Substitutions in a nanobody against a Magnetovibrio dioxygenase domain

The target, a prolyl 4-hydroxylase alpha subunit Fe(2+) 2OG dioxygenase domain-containing protein from Magnetovibrio sp.: MYDFHKDYLKQFPFLASILPRVDLSSFNIQRYLSGGHFKQEHTERTSIVNSFRVLVWMTYLNDVIDGGCTTFAHQNLKVKPTKGKTLIWPAEWTHSHTGDVLNTGKKYIITGWMHFPHDSNSK

The starting nanobody: QVQLVESGGGLVQPGGSLRLSCAASGFISDLRIMGWYRQAPGKQRELVARFLSERLTDYADSVKGRFTISGDNAKNTVYLQMNSLKPEDTAVYYCNALEINLDEDGDMIEYWGQGTQVTVSS

The site spans the target's strand residues I29, W57, Y108 and I110, loops carrying S26, F27, L61 and N62, and the N-terminus. Both chains are numbered sequentially, without antibody numbering. All structures and binding effects here are predicted; nothing has been measured. Each design is built on the reference, the best binder so far, initially the starting nanobody.

In L56P/D105P, CDR2 residue L56 starts against target M1, W57 and I110, and the backbone of CDR3 residue D105 hydrogen-bonds to target K106. The variant is predicted to lose affinity. It has no reliable pose; either proline could distort its loop.

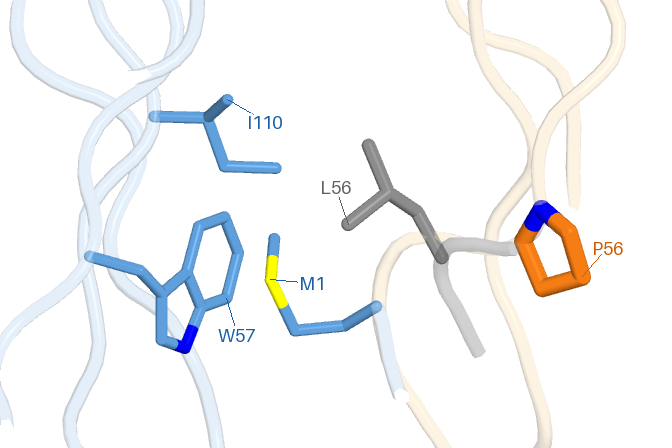
L56P near target M1, W57 and I110, with the old side chain gray, the new one orange and target residues blue. Dashes in these pictures mark polar contacts in a single prediction; the description keeps to bonds found in a majority of the models.

E54D/D58S changes CDR2, where E54 has no persistent contact, while D58 lies against target S26 and F27 and hydrogen-bonds to the F27 backbone. Introducing the pair lowers predicted affinity. The binding mode is uncertain, but D58 has more to lose.

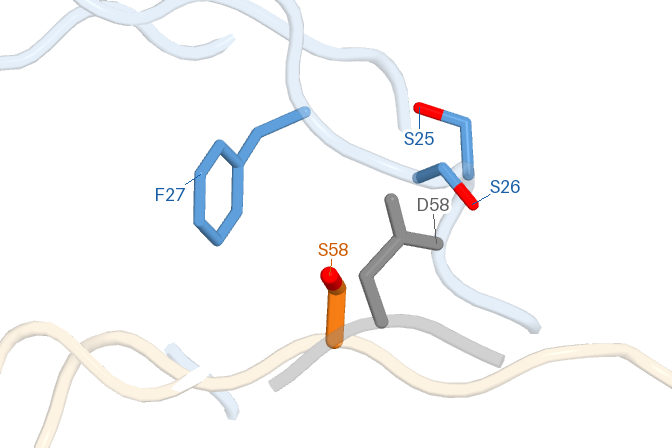
D58S near target S25, S26 and F27.

D58R replaces that same aspartate alone. This binder underperforms the reference in the prediction, with no convincing placement. A long, positive side chain is probably a poor substitute for a short hydrogen-bond acceptor beside the target's backbone.

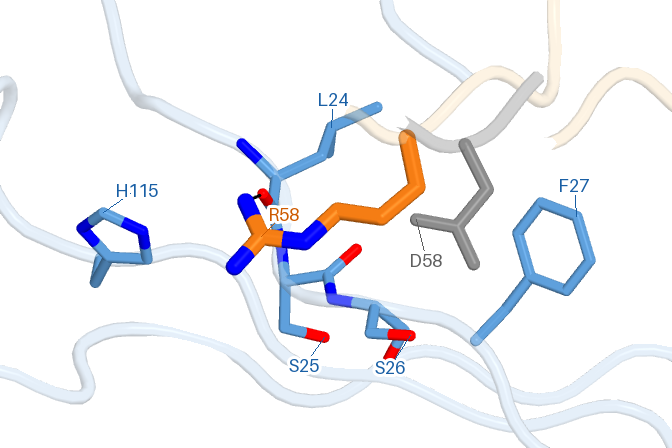
D58R near target L24 through F27 and H115.

L56G/L102P alters the leucine on target M1, W57 and I110 and a CDR3 leucine on target N62 and Y108. Modelled binding deteriorates. No pose is trustworthy, and both lost packing and altered backbone flexibility could contribute.

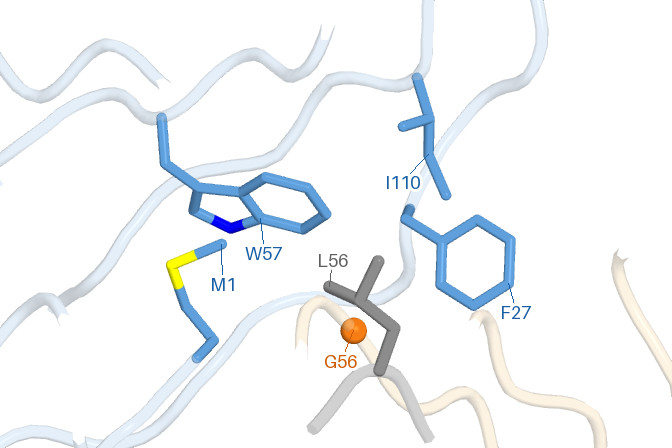
L56G near target M1, F27, W57 and I110.

I33D changes a CDR1 residue resting on target F27 and I29. The variant is expected to lose affinity. Its position on the target is unresolved; burying a carboxylate against these hydrophobic side chains is likely to be costly.

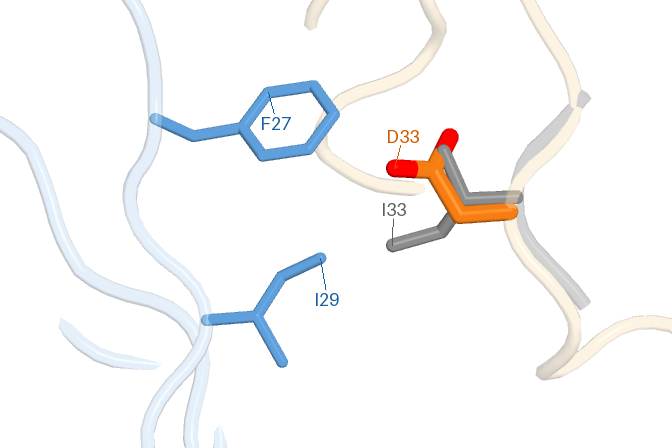
I33D, overlaid on the reference pose, near target F27 and I29.

In R50G/N101D, CDR2 residue R50 lies against target F27 and hydrogen-bonds to its backbone, while CDR3 residue N101 only grazes target Y108. The substitutions lower computed affinity and leave no dependable pose. Losing the arginine is the likelier cause, though it is not tested alone.

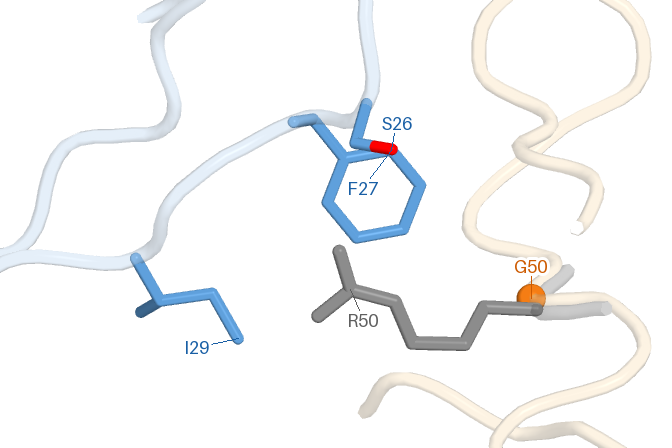
R50G near target S26, F27 and I29.

L31I/G106K changes a CDR1 leucine touching target L61 and a CDR3 glycine whose backbone bonds to target Y108. This binder is predicted to far outperform the reference, and replaces it. I31 still touches L61. The backbone of the new lysine bonds to the target's own K106, as does that of binder N101, while binder D105 loses its bond there. Binder L56 now reaches target T59. CDR3 may have settled differently against the strand, but neither substitution can be credited alone.

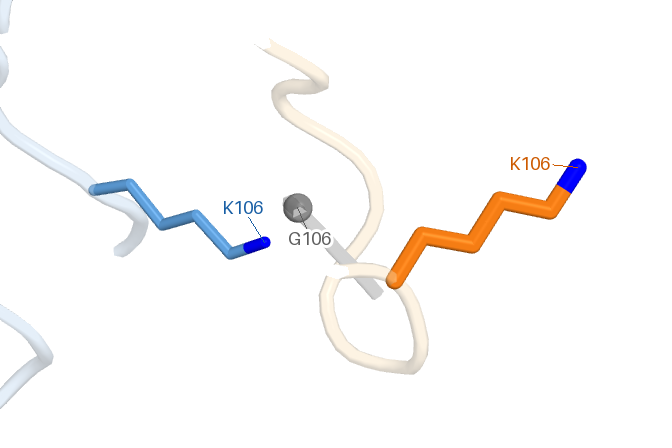
Binder G106K near target K106, with the old binder overlaid on the new pose.

L56K/D58N replaces the leucine now on target W57 and T59 and the aspartate at target S26 and F27. Predicted binding deteriorates sharply, without a credible pose. Lysine brings charge to a largely nonpolar patch and asparagine removes the carboxylate; either could be responsible.

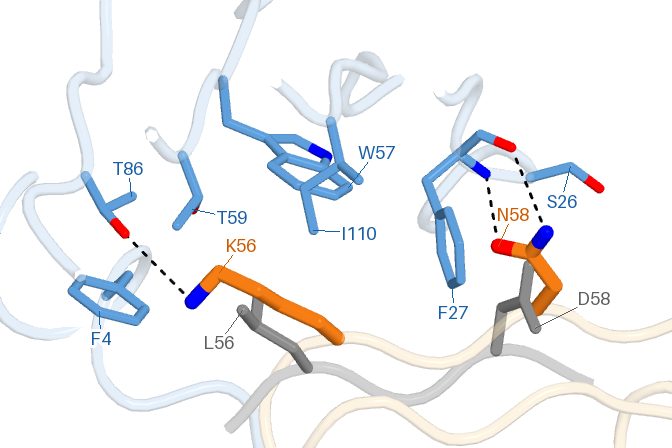
L56K/D58N near target F4, S26, F27, W57, T59, T86 and I110.

L56S/D107Q changes the same leucine and CDR3 residue D107, which forms a salt bridge with target R31. The variant is predicted to lose much of its affinity. No clear pose emerges, plausibly because serine offers little packing surface and glutamine cannot keep the ion pair.

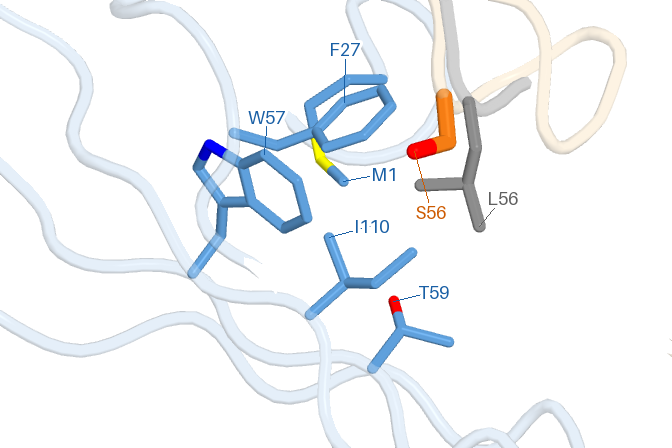
L56S, overlaid on the reference pose, near target M1, F27, W57, T59 and I110.

N101Q lengthens a residue whose backbone bonds to target K106 and Y108. Introducing it leaves predicted affinity about the same, and the reference stays. Q101 only brushes those residues, suggesting that the bonds matter little.

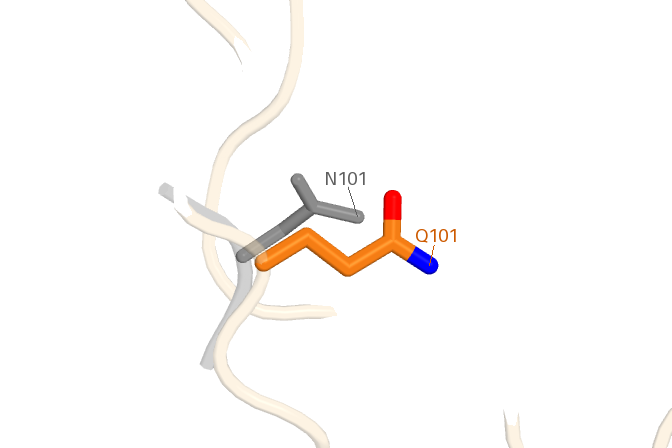
N101Q, with no target residue near enough to draw.

I31L/L56G restores the original leucine beside target L61 and removes the side chain on target W57 and T59. This binder falls far below the reference in the prediction and cannot be placed reliably. Lost packing at 56 would fit the earlier designs, although the reversion may contribute.

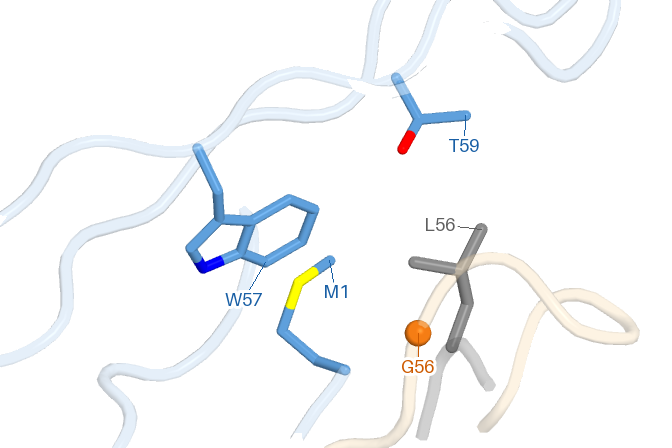
L56G, overlaid on the reference pose, near target M1, W57 and T59.

D58Y/L102M changes the aspartate bonded to the target's F27 backbone and the leucine on target N62 and Y108. Computed binding deteriorates. Y58 spreads across target L24 through F27 without that hydrogen bond, and M102 adds target L61. Binder L56 exchanges target T59 for M1 and F27, and binder K64 trades a bond to target L24 for a salt bridge with D23. Broader packing apparently does not compensate for the lost bonds.

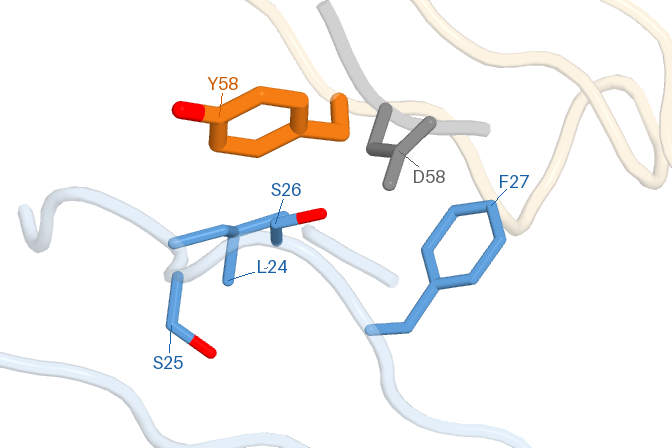
D58Y near target L24, S25, S26 and F27.

In R55V/I100M, CDR2 residue R55 pairs its backbone with target M1, forms a salt bridge with D3 and touches F4; CDR3 residue I100 rests on target Y108. The variant is expected to keep the reference's affinity and is not retained. V55 preserves the M1 and F4 contacts, and M100 adds target L61. The salt bridge seems dispensable, unless the methionine offsets its loss.

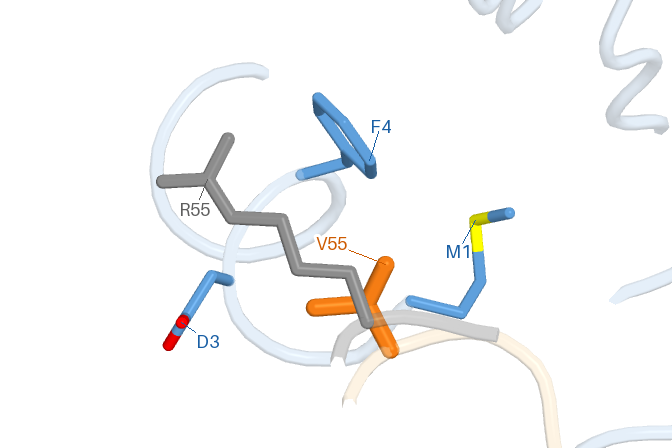
R55V near target M1, D3 and F4.

R55Y/L102D replaces that arginine and the leucine on target N62 and Y108. The pair lowers predicted affinity. Y55 keeps the M1 backbone bond and lies against target D3 and F4, whereas D102 touches N62 but leaves Y108. Since valine appeared acceptable at 55, lost packing on the target's tyrosine is the likelier explanation.

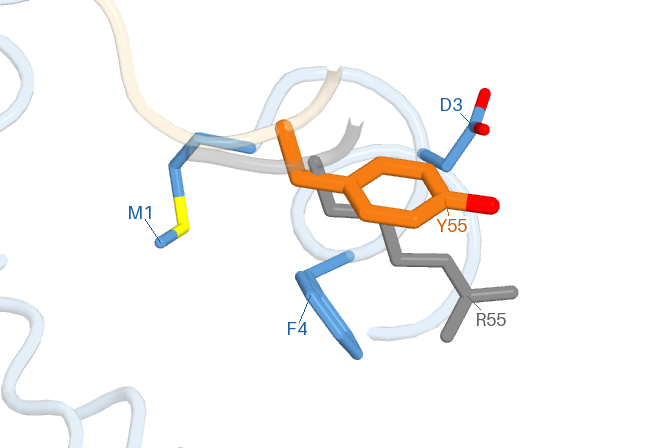
R55Y near target M1, D3 and F4.

L56I moves the branch point of the side chain on target W57 and T59. This binder outperforms the reference in the prediction and becomes the new one. I56 keeps both contacts and adds target F27 and I110, suggesting a better fit to the hydrophobic patch. CDR3 contacts also shift: target K106 gains a backbone bond from binder E104 and a salt bridge with D107, replacing backbone bonds from binder N101, D103 and K106.

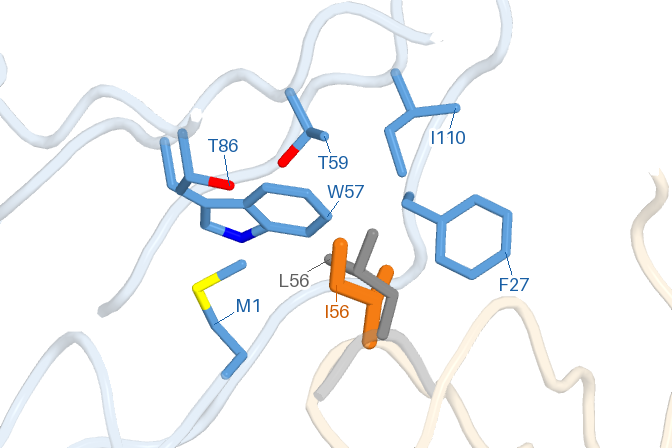
L56I near target M1, F27, W57, T59, T86 and I110.

R55A/L102I changes the arginine at target M1, D3 and F4 and the leucine on target N62 and Y108. Modelled binding remains comparable, so the reference stands. A55 keeps only the backbone bond to M1, while I102 preserves the leucine's contacts. Those may be the main requirements at both positions.

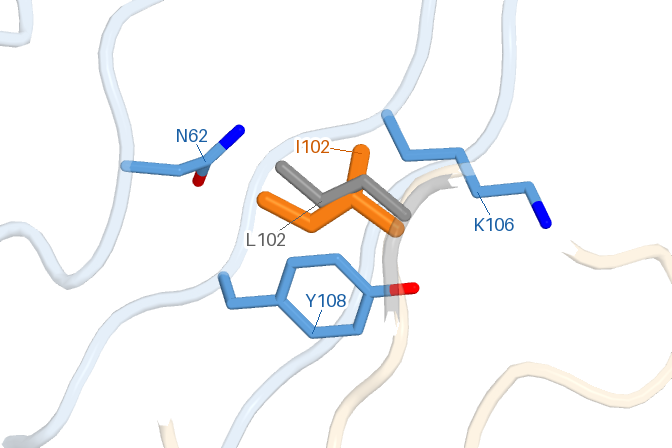
L102I near target N62, K106 and Y108.

D58S, this time alone, shortens the residue against target S26 and F27. The variant is predicted to lose affinity. S58 still touches F27 but loses S26 and the backbone hydrogen bond, which supports a specific need for aspartate here.

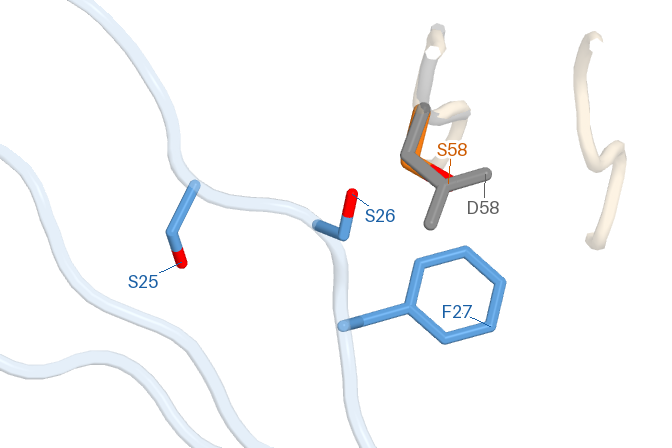
D58S near target S25, S26 and F27.

R55A/M108Q changes the arginine at the target's N-terminus and a CDR3 methionine lying on target Y108. Introducing the pair raises predicted affinity, and it becomes the reference. A55 retains target M1 and F4, Q108 adds a hydrogen bond to Y108 while still lying against it, and binder L102 gains target K106. The glutamine is the plausible source, since R55A brought no gain alongside L102I, but it is never tested alone.

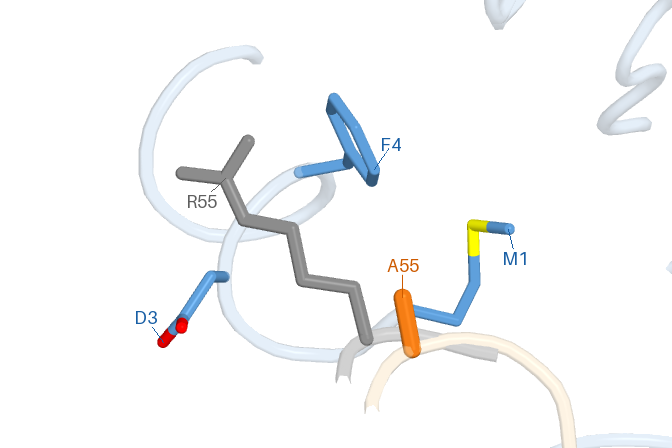
R55A near target M1, D3 and F4.

The best design overall carries L31I/R55A/L56I/G106K/M108Q and is predicted to bind far better than the start, with moderate confidence in its interface. Its sequence: QVQLVESGGGLVQPGGSLRLSCAASGFISDIRIMGWYRQAPGKQRELVARFLSEAITDYADSVKGRFTISGDNAKNTVYLQMNSLKPEDTAVYYCNALEINLDEDKDQIEYWGQGTQVTVSS

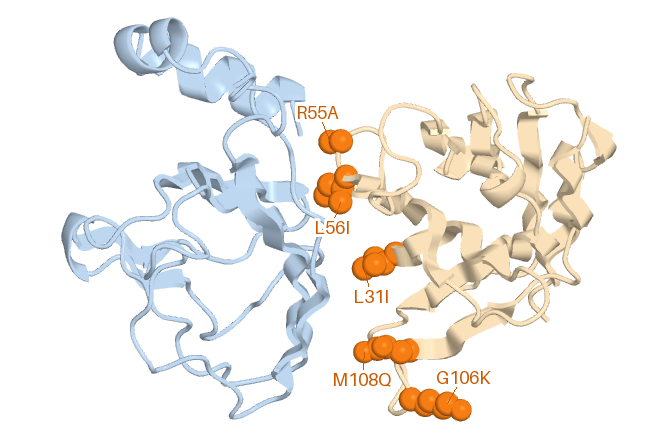
The final complex, with the target pale blue, the binder pale orange and substituted side chains as orange spheres.

Against this target, the predictions favor branched hydrophobic side chains at binder position 33, on target F27 and I29, and at 56, where isoleucine does best on F27, W57 and T59. They favor keeping D58 and probably R50, both bonded to the target's F27 backbone. Around target Y108, they favor leucine or isoleucine at 102 and glutamine at 108, with D107 pairing with target R31 and K106. Binder I31 and K106 are supported only as a pair. Position 55 appears to need its backbone bond to target M1 more than a long side chain. The substitutions to avoid are charge at 33 and any replacement tried at 58 and, on evidence from paired changes, small, polar or proline residues at 56 and aspartate or proline at 102.